A lone tyrosine sits amid the hydrophobic helical face of the target, the exodeoxyribonuclease 7 small subunit from unclassified Lachnospiraceae. An 89-residue minibinder was modelled against that face.

Target sequence: MAKSIEEAFEEIEQTIAKLKDADTPLAESFQLYEKGMKEIAFCNEQIDGIEKKIQILTKEQEQDGV

Starting binder: MKEEIKEIIEELKEEYGGVKVVKEFIEAVEKKSPKPSSILKIIGKFIDATLDMVEKHLEKNGKFTEKDVEFMIDILTILLRLIKAIFKS

This is the structural model for those sequences.
């Protein structure tokens, strides 16, 4: 089952909330940060992949015009 | 550049504009054409740089400080807002 970008957003929000929780041990904070950053990177790669596909199609048309 | 993205960058600049990694990120975003795809590449480098910086702070100090946690919270929050703004556009 592929994770959606919107599901990743929710996980990042939960991670941030956990980091803000005063009861969260400081040692756990870096693991949460890494998890959150991993999810940001996932979103970044998914959106970048879509943009690259659009750019390839647009570039083929623009090469004809340049 | 989308006005929402500009606001997020200004907030980051006000809070952490003195942090080298953050300053370099802001400069890269401001110099590039305000296309969302250009920002995505810069965000990828920023993710790597901030992870490395926080990890090195842990190695040097042996423990995270409250300041480190505050930075982690603020950076994740800003990146989430940026990614959401780019995804919507």
């Amino acid at each position: 089952m592929a994770k959606s970008i919107e599901e990743a957003f929710e996980e990042i929000e939960q991670t941030i909330a956990k980091l803000k929780d005063a009861d969260t041990p400081l040692a756990e904070s870096f693991q949460l940060y890494e998890k959150g950053m991993k999810e940001i990177a996932f979103c970044n790669e998914q959106i970048d992949g879509i943009e690259k596909k659009i750019q390839i199609l647009t570039k083929e048309q623009e090469q004809d015009g340049v | 550049m989308k006005e929402e993205i500009k606001e997020i960058i200004e907030e980051l600049k006000e809070e952490y504009g003195g942090v080298k990694v953050v300053k370099e990120f802001i400069e890269a975003v401001e110099k590039k054409s305000p296309k969302p795809s250009s920002i995505l590449k810069i965000i990828g480098k920023f993710i790597d740089a901030t992870l490395d910086m926080v990890e090195k702070h842990l190695e040097k100090n042996g423990k995270f400080t409250e300041k480190d946690v505050e930075f982690m919270i603020d950076i994740l929050t800003i990146l989430l807002r940026l990614i959401k703004a780019i995804f919507k556009s």

The binder began with helices 3 and 4 against the target, its Thr50 hydrogen-bonded to that tyrosine, Tyr33. Each step edited the baseline, the best design up to that point. All structures and outcomes here were computed from models of the interface, not measured.

The first step, P36K in helix 3, increased predicted affinity. Proline had made no steady contact, whereas lysine lay against target Glu51 and formed a salt bridge. Pairing a positive charge with this acidic patch probably explained the gain, and Lys36 entered the baseline.

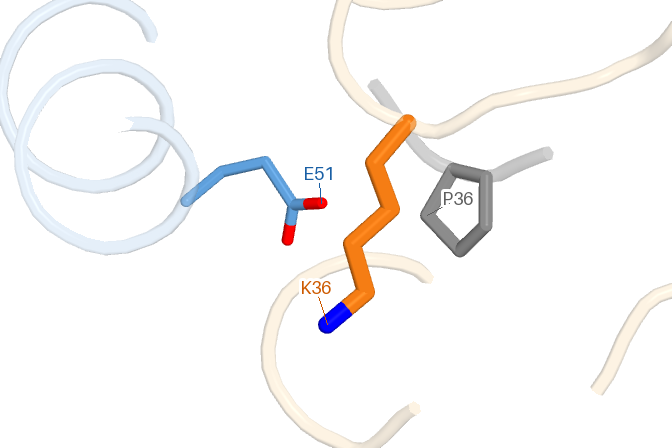
P36K beside target Glu51, with the old side chain gray, the new one orange and the target blue. Dashes in these pictures mark polar contacts in a single prediction; the text goes by what most predictions agree on, which may be fewer bonds.

L40Q, T50I and L51F, all in helix 3, together scored far below the baseline. Polar Gln40 lost leucine's contact with target Ile47, Ile50 lacked the hydroxyl to bond with target Tyr33, and Phe51 lost target Phe30 and Tyr33. Any of these losses could have contributed.

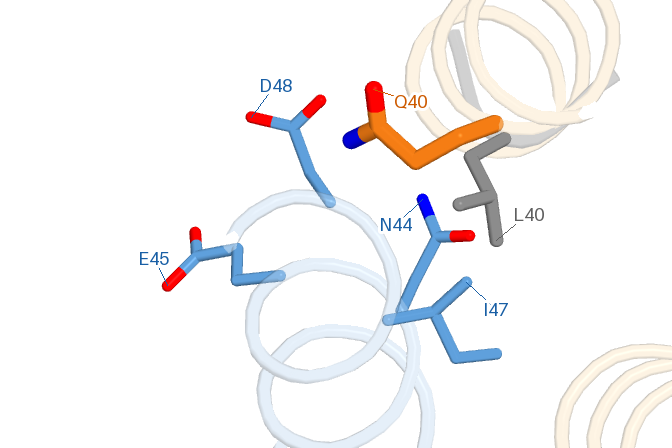
L40Q with target Asn44, Ile47 and Asp48.

G44E in helix 3 with F87I in helix 4 ranked much lower. Binder position 44 only grazed target Asn44 either way. Phe87 had reached target Ile5, Glu6, Phe9 and Ile47, but isoleucine kept just the latter pair, suggesting that this patch needed a ring's reach.

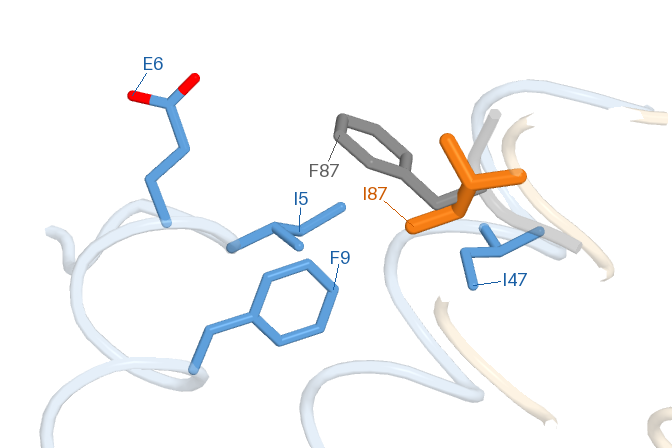
F87I with target Ile5, Glu6, Phe9 and Ile47.

With L40F, I43R and L80H, predicted affinity decreased sharply. The binder adopted a different pose, with Arg43 against target Ile40 and neither Phe40 nor His80 in steady contact. Leu80, in helix 4, had lain among target Phe9, Ile12, Glu13 and Ile40, a mostly nonpolar setting that may have suited histidine poorly.

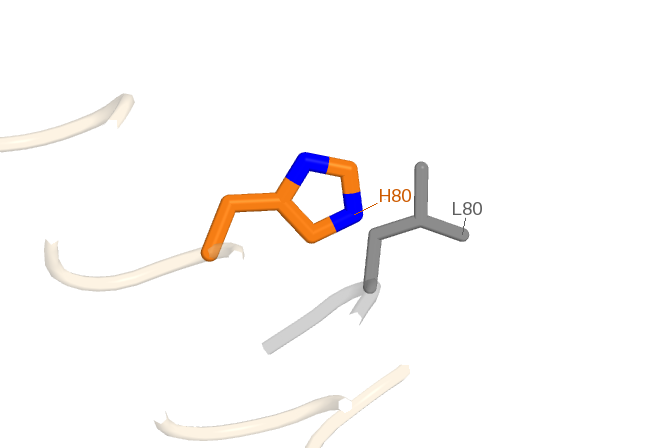
L80H, with the old binder superimposed on the new pose.

The helix 4 edit T77M left predicted affinity about the same. Methionine rested on target Ile16, which threonine had only brushed, but the added contact brought no clear benefit and was not kept.

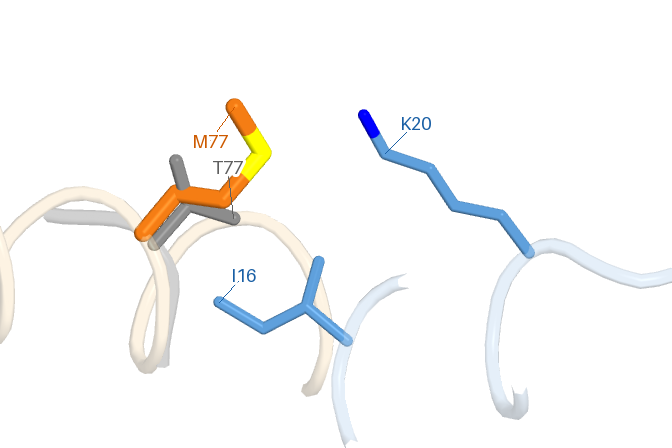
T77M near target Ile16 and Lys20.

F64I, T77I and L80F ranked level with the baseline, which stayed in place. In the binder's loop, Ile64 added target Leu26, while Ile77 and Phe80 both met target Ile16. The salt bridge from binder Lys84 to target Glu13 disappeared, so gains and losses may have cancelled.

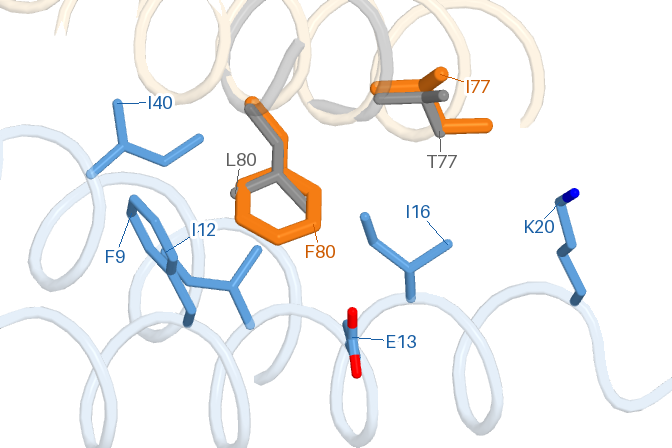
L80F and T77I with target Phe9, Ile12, Glu13 and Ile16.

The next step, I43V with L80I, scored far below the baseline. No reliable pose emerged, so contacts could not explain the result. Shortening binder residue 43 or moving the branch of residue 80 closer to the backbone might have disturbed packing.

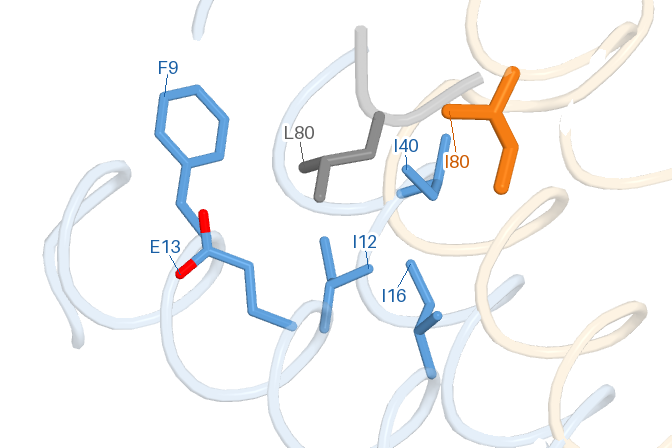
L80I overlaid on the earlier pose, near target Phe9, Ile12 and Ile40.

A design carrying F64Y and M72Y was predicted to bind much more weakly. Tyr64 added target Leu26, and Tyr72 in helix 4 exchanged target Ser29 for Phe30. Meanwhile binder Leu51 lost target Phe30 and Tyr33, and binder Glu55 lost Phe30 too. The bulkier side chains perhaps crowded helix 3 away from these rings.

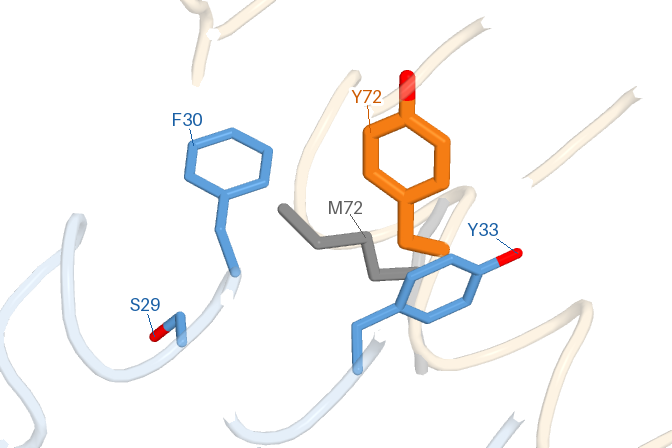
M72Y with target Ser29, Phe30 and Tyr33.

K84V, alone in helix 4, greatly decreased predicted affinity. Valine preserved the contact with target Phe9 but could not replace lysine's salt bridge to target Glu13. With only one edit involved, that charge pair was the likeliest cause.

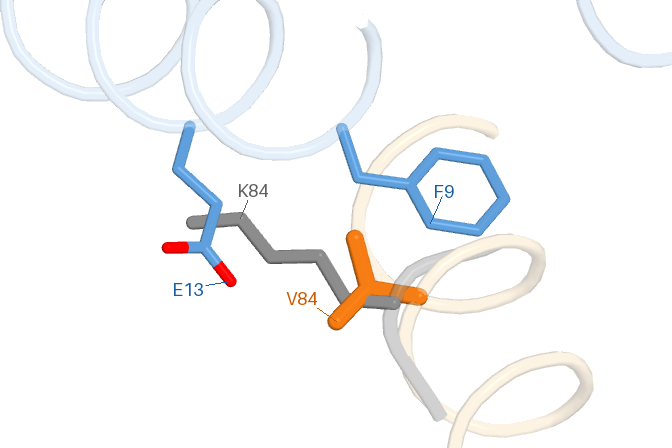
K84V near target Phe9 and Glu13, with the old binder superimposed on the new pose.

S37L, T50A and F87Y ranked higher, and all were carried forward. In helix 3, Ser37 had scarcely reached the target, whereas leucine lay along target Asp48, Glu51 and Lys52, whose side chains offer carbon surface as well as charge. Ala50 held a hydrogen bond to target Tyr33 through its backbone. Tyr87 kept the old ring's contacts and added a hydrogen bond to target Glu6. The credit could not be divided among the edits.

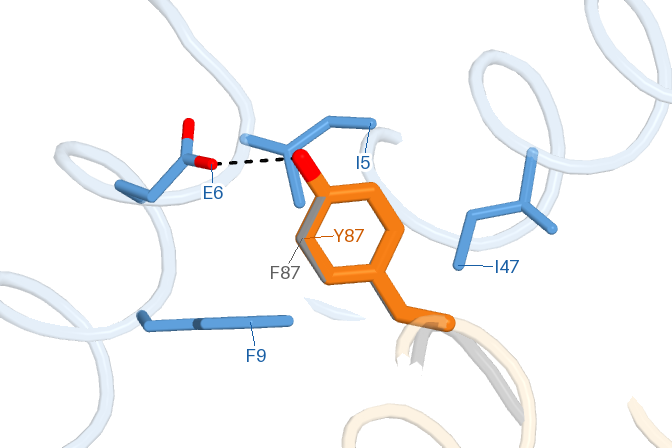
F87Y with target Ile5, Glu6, Phe9 and Ile47.

Predicted affinity was far lower after I73L, I75A and L79A in helix 4, and the binder could not be placed with confidence. In the baseline, Ile73 had touched target Leu19 and Lys20, while Ile75 and Leu79 together covered target Tyr33, Met37 and Ile40. The alanines plausibly hollowed out this hydrophobic center.

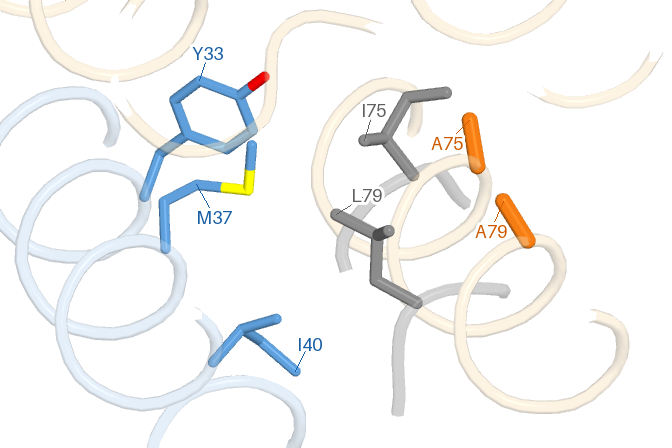
I75A and L79A overlaid on the earlier pose, near target Tyr33, Met37 and Ile40.

K36E, A50D and I73A scored below the baseline. Glu36 lost the contact with target Glu51, as like charges would suggest. Asp50 still bonded to target Tyr33 but brought a charge against nonpolar target Met37. Ala73 retained target Leu19 and Lys20, though with less surface to offer.

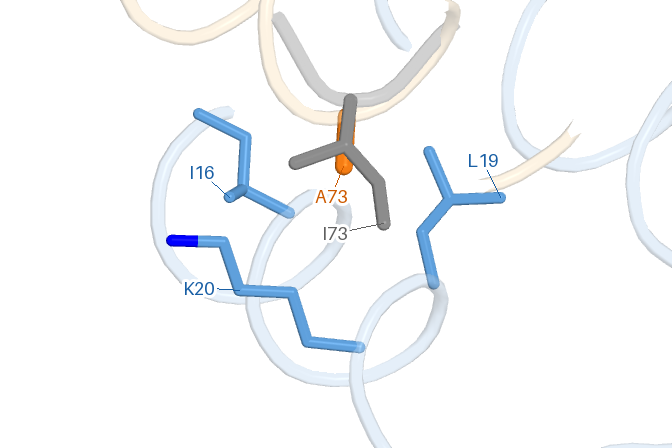
I73A with target Ile16, Leu19 and Lys20.

Combining L40A with L80F decreased predicted affinity. Ala40 kept its backbone hydrogen bond to target Asn44 but no longer packed against that residue or target Ile47. Phe80 traded target Ile40 for Ile16. Since L80F had appeared in a neutral step, suspicion fell on L40A, although neither edit was tested alone.

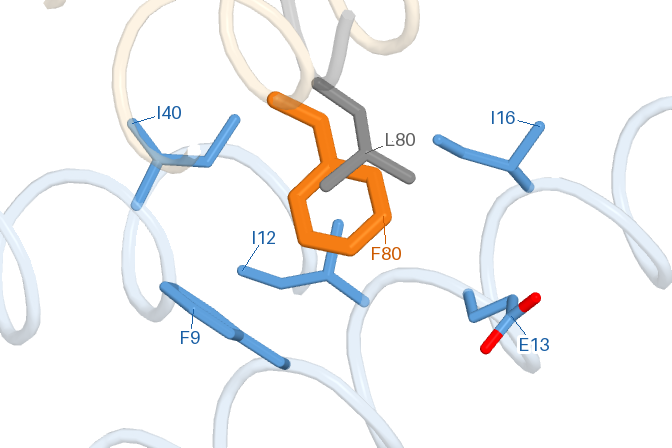
L80F with target Phe9, Ile12, Ile16 and Ile40.

G44F, I73L and L76F ranked far lower and gave no dependable model of the complex. Binder Leu76 had fitted among target Ile16, Tyr33, Gly36 and Met37, where a rigid ring may have been too large. Replacing the binder's tiny Gly44 could also have caused crowding.

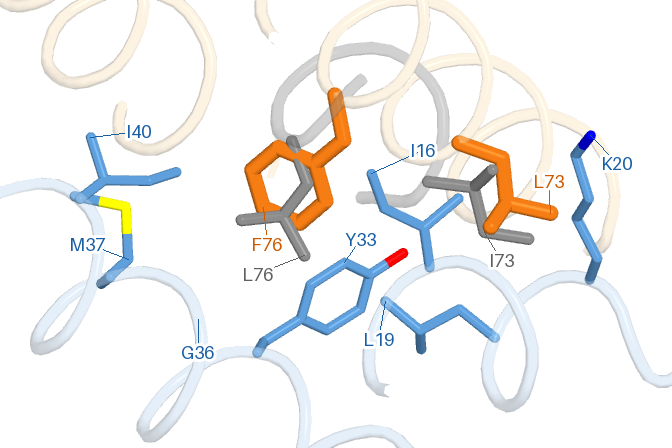
L76F and I73L overlaid on the earlier pose, near target Ile16, Leu19, Tyr33 and Met37.

With F64V and I86L, the binder was predicted to bind more tightly, and both edits joined the baseline. Val64 touched target Leu26 instead of Phe30, a ring now met by binder Leu58 and Met72. Leu86 in helix 4, like the isoleucine before it, hardly reached target Ile47. A smaller loop residue may have let its neighbors settle around target Phe30, but an indirect effect of Leu86 remained possible.

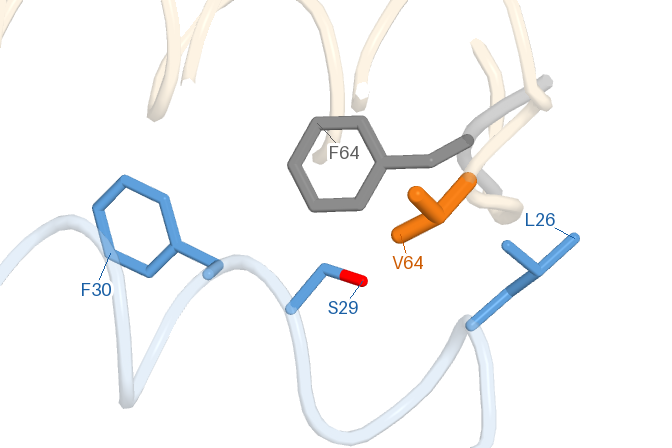
F64V with target Leu26, Ser29 and Phe30.

L40F, L51R and L80M gave a lower predicted affinity. Phe40 added target Glu51, while Met80 lost target Phe9 and Ile40. Arg51 formed a salt bridge with target Glu34, but it left target Phe30 and Tyr33 and approached the like charge of target Lys38. The new charge pair apparently did not repay these costs.

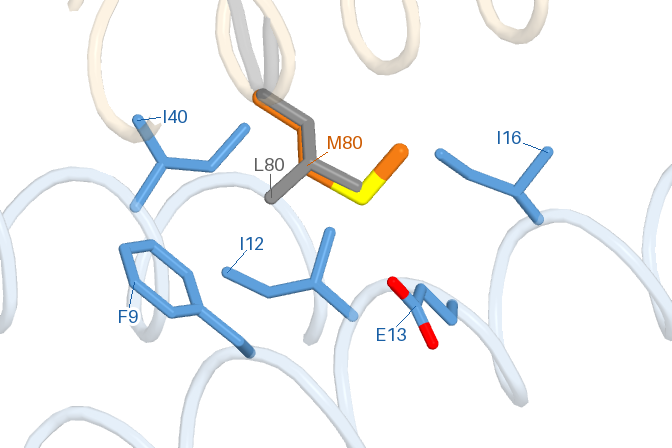
L80M with target Phe9, Ile12, Ile16 and Ile40.

The helix 3 edits L37A and E55I scored far below the baseline, and no trustworthy pose remained to show why. Leu37 had spanned target Asp48, Glu51, Lys52 and Gln55, a reach alanine was unlikely to match. Binder Glu55 had leaned on target Phe30, so either edit could have mattered.

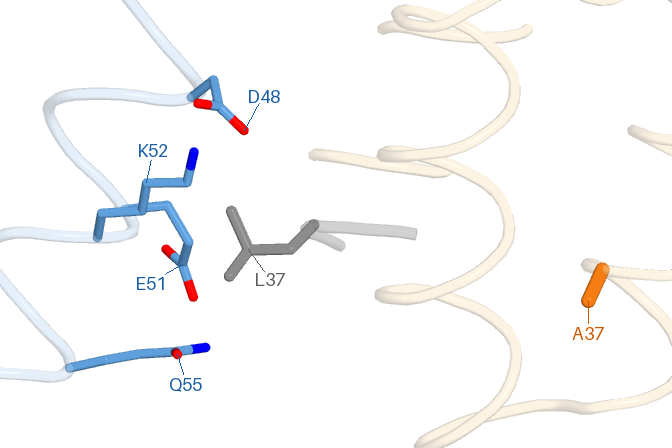
L37A overlaid on the earlier pose, near target Asp48, Glu51, Lys52 and Gln55.

The best design carried P36K, S37L, T50A, F64V, I86L and F87Y. It ranked far higher than the start, with a confidently predicted interface.

Final binder: MKEEIKEIIEELKEEYGGVKVVKEFIEAVEKKSPKKLSILKIIGKFIDAALDMVEKHLEKNGKVTEKDVEFMIDILTILLRLIKALYKS

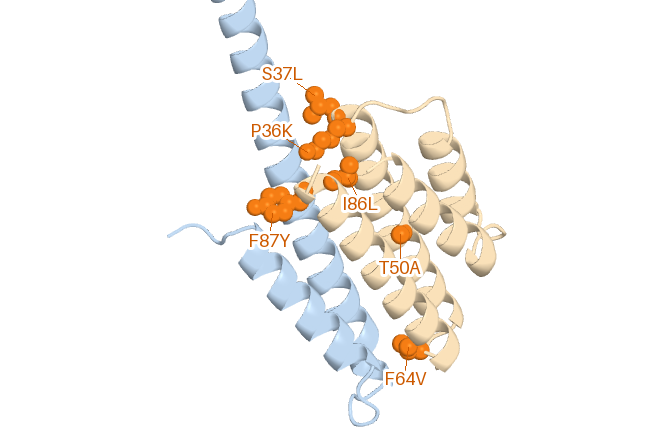
The final complex, with the target pale blue, the binder pale orange and side chains changed from the start as orange spheres.

Against this target, the predictions favored an aliphatic core, with binder Leu51, Ile75, Leu76, Leu79 and Leu80 covering the face around target Phe9, Tyr33, Met37 and Ile40. Binder Leu37 and Leu40 extended the packing along the target's more polar stretch, and binder lysines at 36 and 84 paired with target Glu51 and Glu13. Combined edits also pointed toward a small residue at binder position 50, valine at 64 and a hydrogen-bonding ring at 87.

The clearest thing to avoid was removing the binder's Lys84. Less certainly, because the edits came in groups, the predictions disfavored an acid at binder position 36, trimming the interface leucines to alanine, polar side chains in the core, and aromatic rings at binder positions 51, 72 and 76.